# Redesigning a minibinder against a luciferase-like protein

The target was a luciferase-like domain-containing protein from the Terrabacteria group, possibly just one domain of it, and the starting design was a 67-residue minibinder. Every structure and outcome described here was computed, not measured.

Target sequence: MDGRVWGSDAFTPLTWIAARTSTIKLGTAVAQMATRSPTTTAMHALTLDHLSGGRVMLGLGLSGPQVVEGWYGRPFPASPLASTREYVEVVRQVLRREAPVASDGRFHPLPYRGPDGTGLGKPLKPITREHEQDPAR

Starting design: NMAIAVDAVDEDGQPGAVFIDIRRDKEVFVGFDDDYTFERMLDYTDDGILYLLISKDGDYKIIKAKI

Modelled complex:
């Protein structure tokens, strides 16, 4: 890994491996938080977990400023630890599927509340598998 | 069901990973000796043993921790 600009996508190879295996556990090497919103990351993980029969383990990484700014084209966060805590909290909410997902954080607000937004966002709850859909939940 | 581990550094500057077991709502820091980097989770067993692949300067090793 050292000395390269980028590596393979975190989820695509695992999807191929999941289809070809039945028992091994599937850990990301790691999913970089800078590439995806926390809800998108959680959706990938849940989808792969469903397709693999519950074998996914989600590893998350914080890229260095060289990669975040030089490859992903995003500003490196002023408070990386706070950004990471917000990211992980959103992921945890999606994976728990207990309530609409919301974040009041500076780095990963949900819904988006920036001045360039419409203001129409609402907290949304992940839809689970059909047997698990229940209006009271 | 799904385990999460996040690349992290503790308050004393020790590198490691924070393990999160969503079902038990538990967070555990697993510190690495030296400046090793978290590469991936290899396994998390039913009896709570976490196996991690870590690396430093192209040298890889497996560590385990009781969670």
């Amino acid at each position: 890994m050292d000395g390269r600009v980028w590596g393979s996508d975190a989820f695509t190879p695992l999807t191929w491996i999941a289809a070809r295996t039945s028992t091994i556990k599937l850990g990301t090497a790691v999913a970089q938080m800078a590439t995806r919103s926390p809800t998108t990351t959680a959706m990938h993980a849940l989808t792969l977990d469903h397709l693999s029969g519950g074998r996914v383990m989600l590893g998350l990484g914080l890229s260095g400023p060289q990669v975040v700014e030089g490859w992903y084209g995003r500003p490196f966060p002023a408070s990386p630890l706070a950004s990471t805590r917000e990211y992980v909290e959103v992921v945890r909410q999606v994976l728990r599927r207990e309530a609409p997902v919301a974040s009041d954080g500076r780095f990963h607000p949900l819904p988006y509340r920036g001045p360039d937004g419409t203001g129409l966002g609402k907290p949304l709850k992940p839809i689970t598998r059909e047997h698990e859909q229940d209006p009271a939940r | 069901n799904m385990a999460i581990a996040v690349d992290a550094v503790d308050e004393d500057g020790q590198p490691g990973a924070v393990f999160i077991d969503i079902r038990r709502d538990k967070e555990v820091f697993v510190g690495f000796d030296d400046d090793y980097t978290f590469e991936r989770m290899l396994d998390y067993t039913d009896d709570g043993i976490l196996y991690l692949l870590i690396s430093k300067d192209g040298d890889y090793k497996i560590i385990k921790a009781k969670i």

In the starting model, the binder's first strand paired with a target strand, with Ala3, Ala5 and Asp7 making backbone hydrogen bonds to target Leu58 and Leu60. Binder Met2, Ile4 and Val6 covered a largely hydrophobic surface that included target Val56, Leu60 and Leu95. On one side, binder Ile20, Ile22, Asp25 and Glu27 met the region around target Arg92. On the other, the binder's fourth strand, from Phe38 to Tyr44, ran beside the target loop spanning Lys25 to Val30.

A script chose the swaps, applying each step to the best design so far. Swapped residues always belong to the binder.

1. Phenylalanine in place of Ile4, with tyrosine in place of Asp43, rendered the binder far less potent in predicted binding. Ile4 had rested against target Leu60 and Leu95, and Asp43 had formed a salt bridge with target Lys25. The variant could not be placed reliably, so its contacts were unknown. A bulky ring at position 4 or the missing charge at 43 could have been responsible. The starting design stayed.

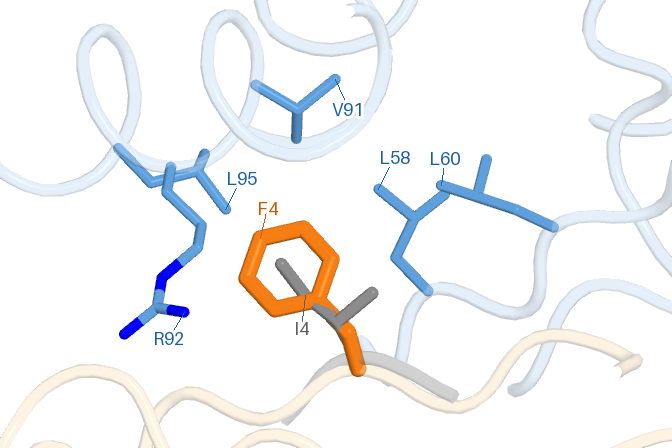
Phenylalanine in place of Ile4, overlaid on the earlier pose near target Leu58, Leu60 and Leu95, with the old side chain gray, the new one orange and target residues blue. Here and below, any dashes link polar atoms that lie close in one sampled model; the text counts only contacts that most of the models share.

2. Carrying isoleucine in place of Met2 and methionine in place of Ala8, the binder was predicted to bind better than the starting design. Ile2 kept the contacts with target Ala45, Asp49, Val56 and Leu95 and added Leu46. On the first strand, Met8 reached target Thr84, where alanine had found no steady partner. Binder Ile4 also gained target Leu58, and binder Glu39 made a backbone hydrogen bond to target Val30. Fuller packing from either swap may have helped, and both were kept.

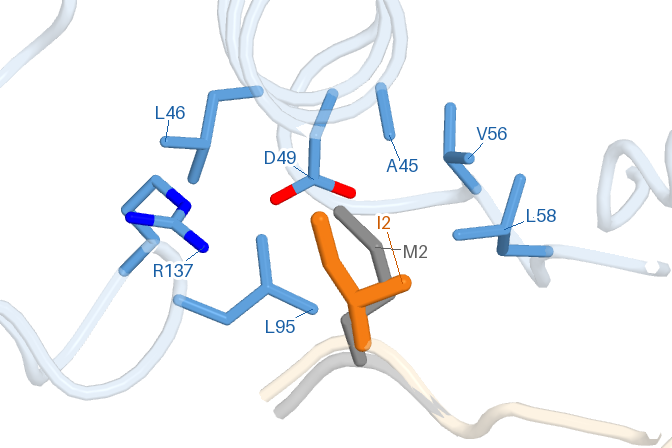
Isoleucine in place of Met2, among target Ala45, Leu46, Asp49, Val56 and Leu95.

3. For the variant with isoleucine in place of Asp7 and lysine in place of Glu27, predicted binding deteriorated. Position 7 kept its backbone bond to target Leu60. On the third strand, however, Glu27 had formed salt bridges with target Arg85 and Arg92, and lysine made no lasting contact. Putting a positive charge near those arginines was the likelier cost, although some packing elsewhere also slipped. Neither swap was kept.

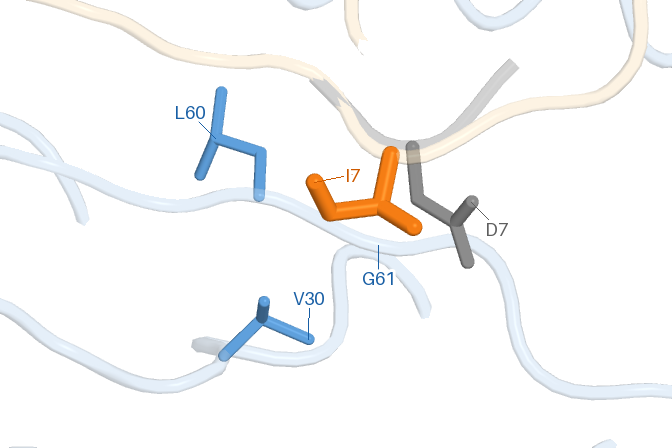
Isoleucine in place of Asp7, beside target Val30, Leu60 and Gly61.

4. Leucine in place of Ala3, with aspartate in place of Phe38, made the binder less potent in the model. Position 3 still bonded to the backbone of target Leu58. Phe38 had lain against target Val30 and Gly59, and the short, charged aspartate held neither, which suggests it was a poor match for that nonpolar patch. The contacts that binder Ile4, Met8 and Glu39 had gained in step 2 also vanished. The pair was dropped.

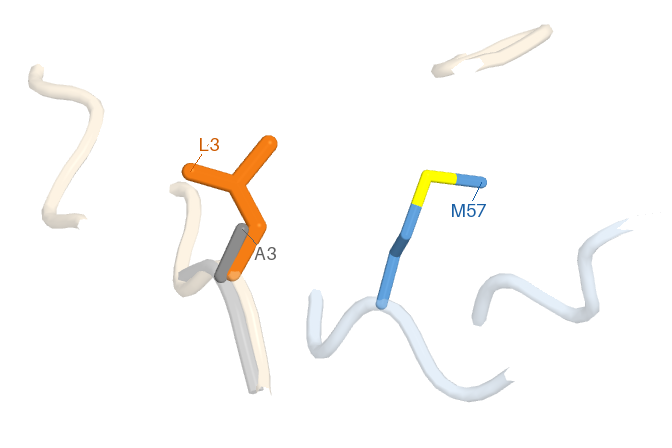
Leucine in place of Ala3, next to target Met57.

5. With arginine in place of Phe38 and leucine in place of Arg40, the binder was expected to bind far worse than the best design so far. Arg38 traded the ring's packing for a hydrogen bond to the backbone of target Ala29. Arg40 had leaned on that alanine and bonded to the backbone of target Gly27, whereas leucine found no steady contact. The fourth strand probably fitted the target loop less closely, and both swaps were discarded.

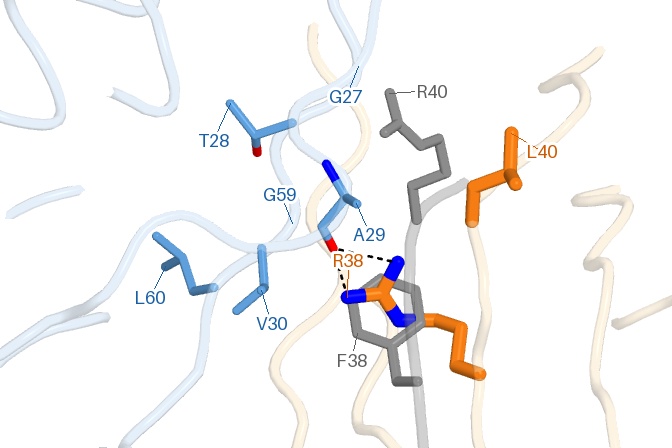
Arginine in place of Phe38 and leucine in place of Arg40, along target Gly27 to Val30.

6. For the variant with methionine in place of both Ile4 and Ile20, computed binding stayed about the same. Met4 retained target Leu58 and Leu95 and reached Arg92, while Met20, on the second strand, shifted from target Arg92 to Val88. Binder Ile2 and Ile22 lost some packing, and binder Arg40 gained target Thr28. The flexible methionines seemed to redistribute contacts without a net benefit, so the isoleucines stayed.

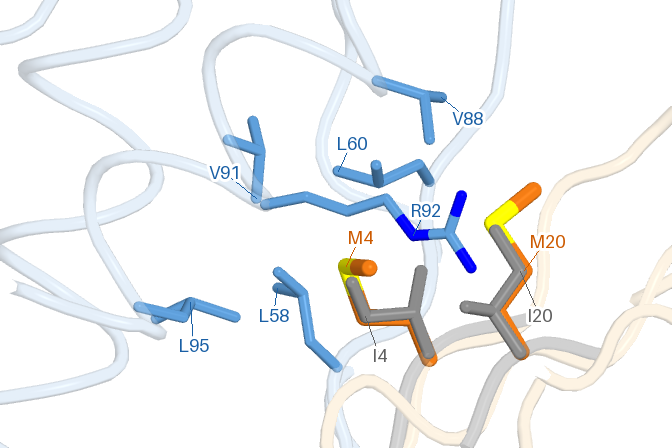
Methionine in place of Ile4 and Ile20, near target Leu58, Val88, Arg92 and Leu95.

7. Lysine in place of Asn1, with leucine in place of Ile4, was predicted to leave the binder far less potent. Asn1 had lacked a steady partner, and lysine only grazed target Asp49, Gly54 and Val56. Leu4 kept target Leu58 but exchanged Leu95 for Leu60, and binder Glu39 and Arg40 lost their hydrogen bonds to the target loop. Losing Leu95, which both isoleucine and methionine had reached, may have mattered, but the contacts did not clearly explain so large a drop. Neither swap survived.

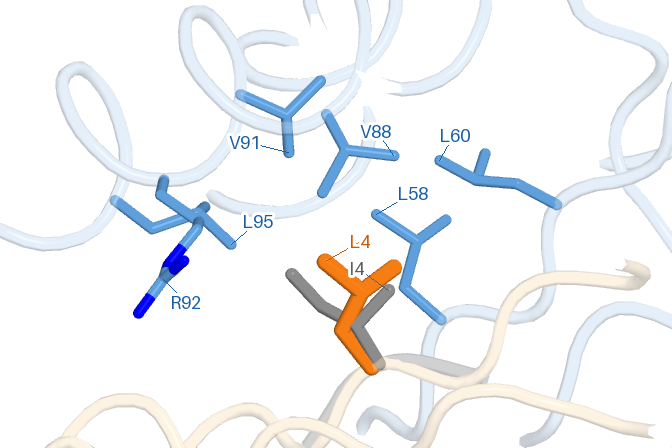
Leucine in place of Ile4, with target Leu58, Leu60, Val91 and Leu95.

8. Carrying asparagine in place of Asp43 and phenylalanine in place of Tyr44, the binder bound worse in the prediction than the best design so far. The old residues had held target Lys25 through a salt bridge and a backbone hydrogen bond, respectively. Their replacements merely brushed target Lys25 and Met57, and the hydrogen bonds from binder Glu39 and Arg40 went too. Removing the charge plausibly loosened this end of the fourth strand. The pair was set aside.

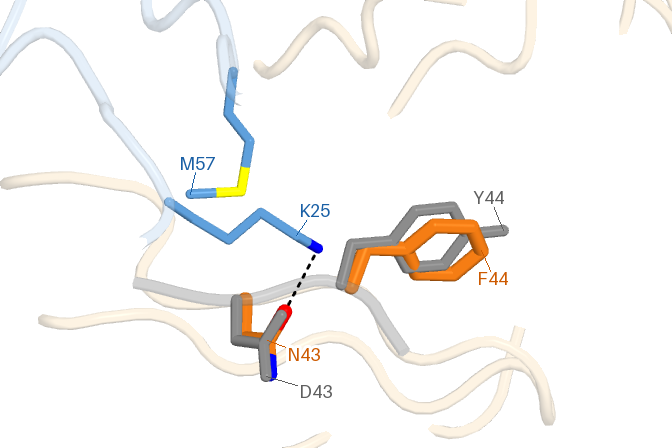
Asparagine in place of Asp43 and phenylalanine in place of Tyr44, by target Lys25 and Met57.

9. With methionine in place of Ala5 and phenylalanine in place of Ile22, modelled binding deteriorated sharply. Ala5 had sat in the middle of the strand pairing, bonded to target Leu58 and Leu60, while the loop residue Ile22 had touched target Arg92, Leu95 and Arg96. No dependable binding arrangement emerged, so crowding by either larger side chain was only a possible explanation. Both were rejected.

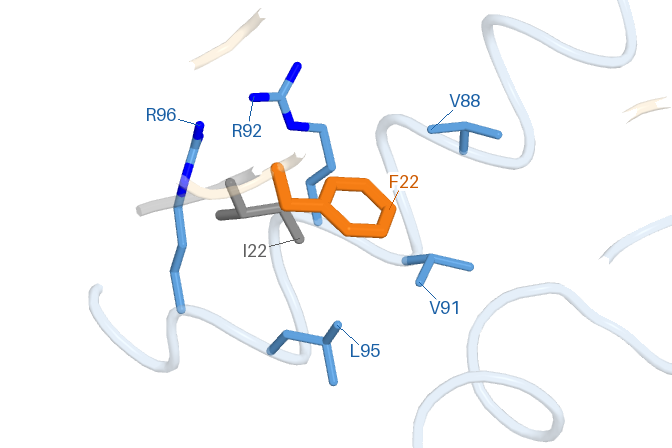
Phenylalanine in place of Ile22, near target Arg92, Leu95 and Arg96.

10. Aspartate in place of Glu39, with proline in place of Met41, rendered the binder more potent in the prediction. Met41 had contacted target Met57 and Leu58, and proline settled against target Gly27, Met57 and Gly59. Glycines leave the backbone exposed, which may suit a compact ring. Asp39 only skimmed the target loop, giving up the backbone bond to Val30, and binder Arg40 lost its bond to target Gly27, so those bonds were apparently dispensable. Both swaps were carried forward, with their separate contributions unknown.

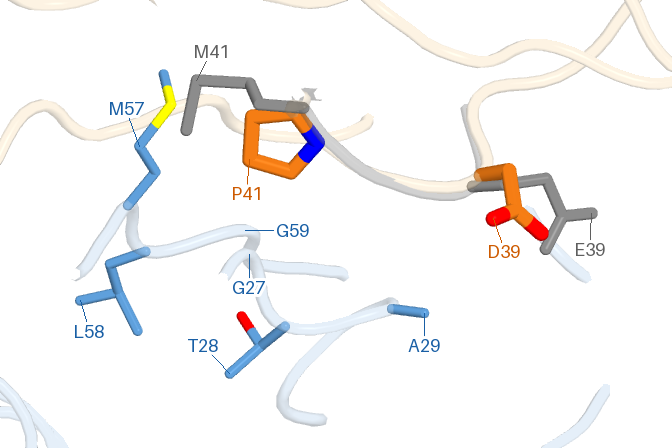
Proline in place of Met41 and aspartate in place of Glu39, with target Gly27 to Ala29 and Met57 to Gly59.

11. Bearing phenylalanine in place of Val6 and valine in place of Arg40, the binder was computed to bind worse than the best design so far. Phe6 added target Thr84 to the existing contacts with Leu60 and Val88, and Val40 touched target Gly27 as well as Ala29. Yet binder Asp7 lost its backbone bond to target Leu60, and binder Ile2 and Ile22 shed some packing. The ring may have gained its contact at the expense of the strand pairing. Neither swap was retained.

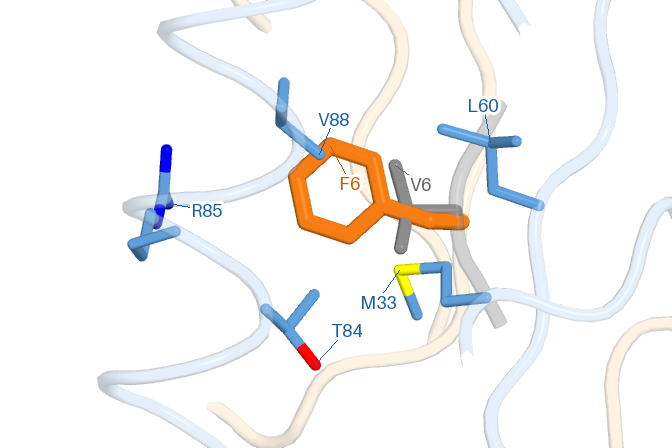
Phenylalanine in place of Val6, near target Leu60, Thr84 and Val88.

12. For the variant with aspartate in place of Ala3 and glutamine in place of Ile22, predicted binding improved. Asp3 preserved the backbone bond to target Leu58. Gln22 gave up target Leu95 and Arg96 but both lay against Arg92 and hydrogen-bonded to it, while binder Asp25 lost its salt bridge to target Arg96. An amide can accept a hydrogen bond from arginine, which isoleucine cannot, and this may explain the gain, though neither swap was tested alone. Both were kept.

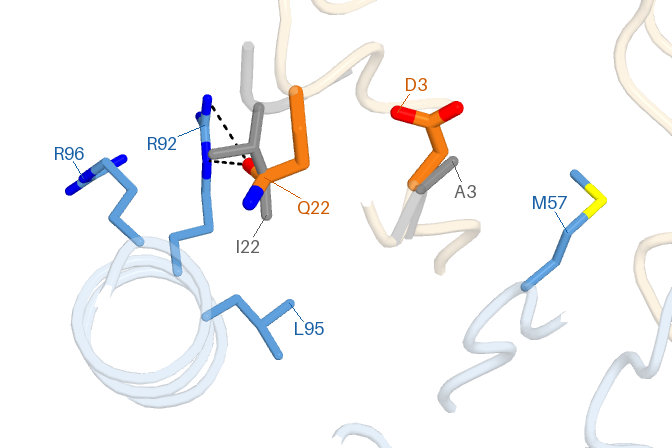
Glutamine in place of Ile22 and aspartate in place of Ala3, with target Met57, Arg92, Leu95 and Arg96.

13. Asparagine in place of Asp3, with lysine in place of Arg23, left the binder about equally potent in the model. Position 3 made the same backbone bond to target Leu58, and loop position 23 had no steady contact before or after. The negative charge at position 3 therefore seemed unimportant. The design from step 12 remained.

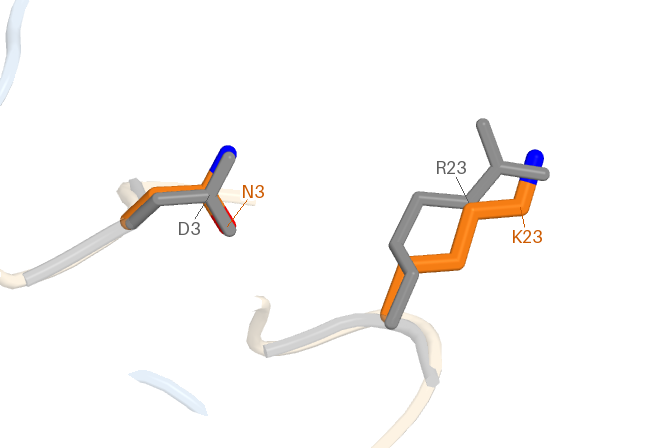
Asparagine in place of Asp3 and lysine in place of Arg23, with no target residue near enough to draw.

14. Carrying leucine in place of Ile2 and lysine in place of Leu42, the binder was predicted to bind worse than the best design so far. Leu2 kept all of isoleucine's partners and added target Met57 and Leu58. Position 42 still only grazed target Lys25 and Met57, and binder Asp39 gained a backbone bond to target Val30. The contacts did not explain this result, a reminder that touching more residues need not mean a better fit. Both swaps were dropped.

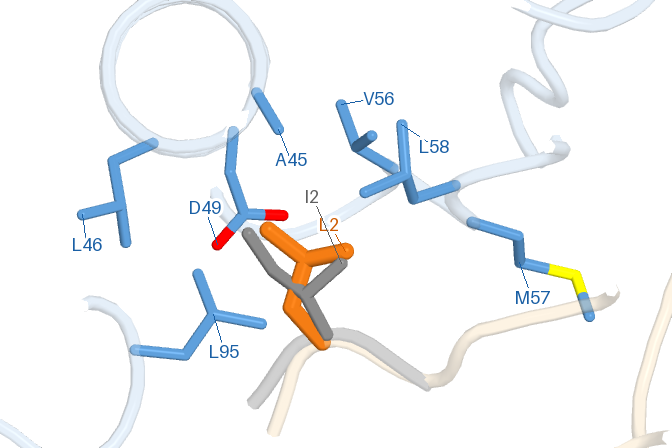
Leucine in place of Ile2, among target Ala45, Leu46, Asp49, Val56 to Leu58, and Leu95.

15. For the variant with proline in place of Arg40 and leucine in place of Pro41, expected binding fell steeply. Pro40 touched target Gly27 as well as Ala29, but Leu41 kept only target Met57, losing Gly27 and Gly59. Proline restricts the backbone and lacks an amide hydrogen, so moving it by one residue may have distorted the strand, and leucine may have fitted the glycine surface poorly. The pair was discarded.

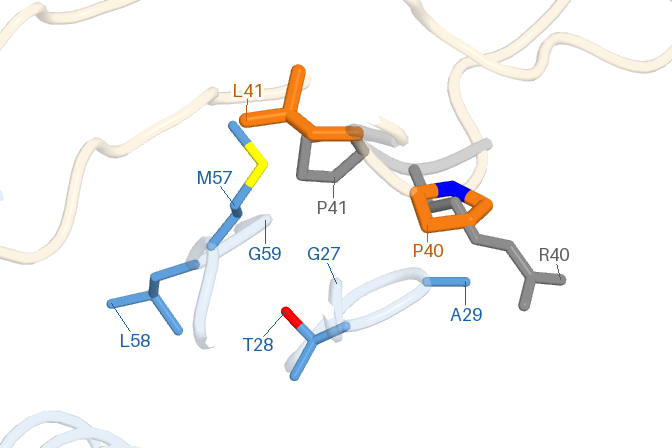
Proline in place of Arg40 and leucine in place of Pro41, beside target Gly27, Ala29, Met57 and Gly59.

16. Glutamate in place of Ile20, with tryptophan in place of Gln22, lowered the binder's predicted potency. Glu20 still lay against target Arg92 and added a salt bridge to it. However, Trp22 held no steady contact where glutamine had bonded to that arginine, binder Asp25 lost its own bridge to it, and binder Ile4 lost target Leu60. The new charge pair apparently could not make up for these losses, and neither swap was kept.

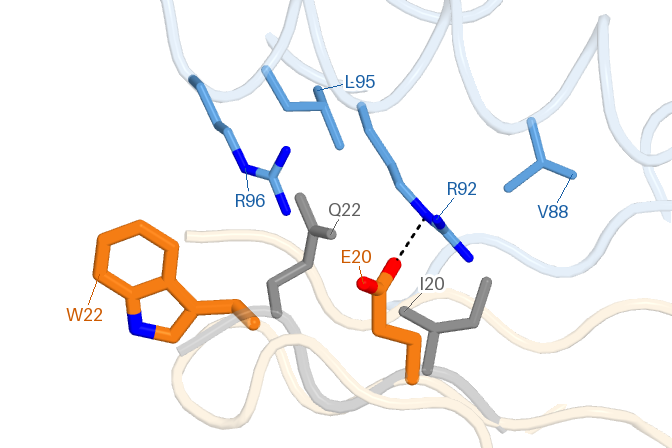
Glutamate in place of Ile20 and tryptophan in place of Gln22, near target Val88, Arg92, Leu95 and Arg96.

The best design overall came from step 12 and differed from the start by Ile2, Asp3, Met8, Gln22, Asp39 and Pro41. It was predicted to bind far better than the starting design, and its interface was modelled with confidence.

Final design: NIDIAVDMVDEDGQPGAVFIDQRRDKEVFVGFDDDYTFDRPLDYTDDGILYLLISKDGDYKIIKAKI

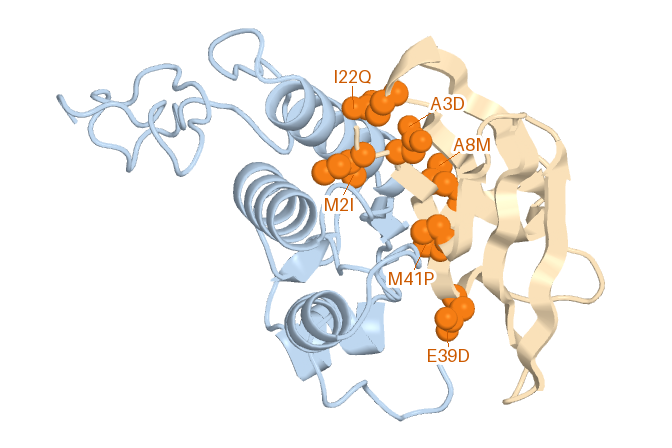
The final complex, with the target pale blue, the binder pale orange and side chains that differ from the start as orange spheres.

Against this target, the predictions favored a binder that paired its backbone with target Leu58 and Leu60 through positions 3, 5 and 7, with moderately sized hydrophobic side chains alongside. That meant isoleucine at 2 against target Ala45, Leu46 and Val56, isoleucine or perhaps methionine at 4 reaching target Leu95, and methionine at 8, which met target Leu81 in the final model. Around target Arg92, they favored packing from binder Ile20, a hydrogen bond from Gln22, and acidic residues at 25 and 27. Along the fourth strand, they favored phenylalanine at 38 on target Val30, arginine at 40 on target Ala29, proline at 41 against target Gly27 and Gly59, and aspartate at 43 for target Lys25.

Because the swaps came in pairs, the warnings are tentative. The predictions disfavored designs with aromatic rings at binder positions 4, 6 or 22, leucine at 2, 4 or 41, a charged residue at 38, a nonpolar replacement for Arg40, or the loss of the negative charge at 27 or 43.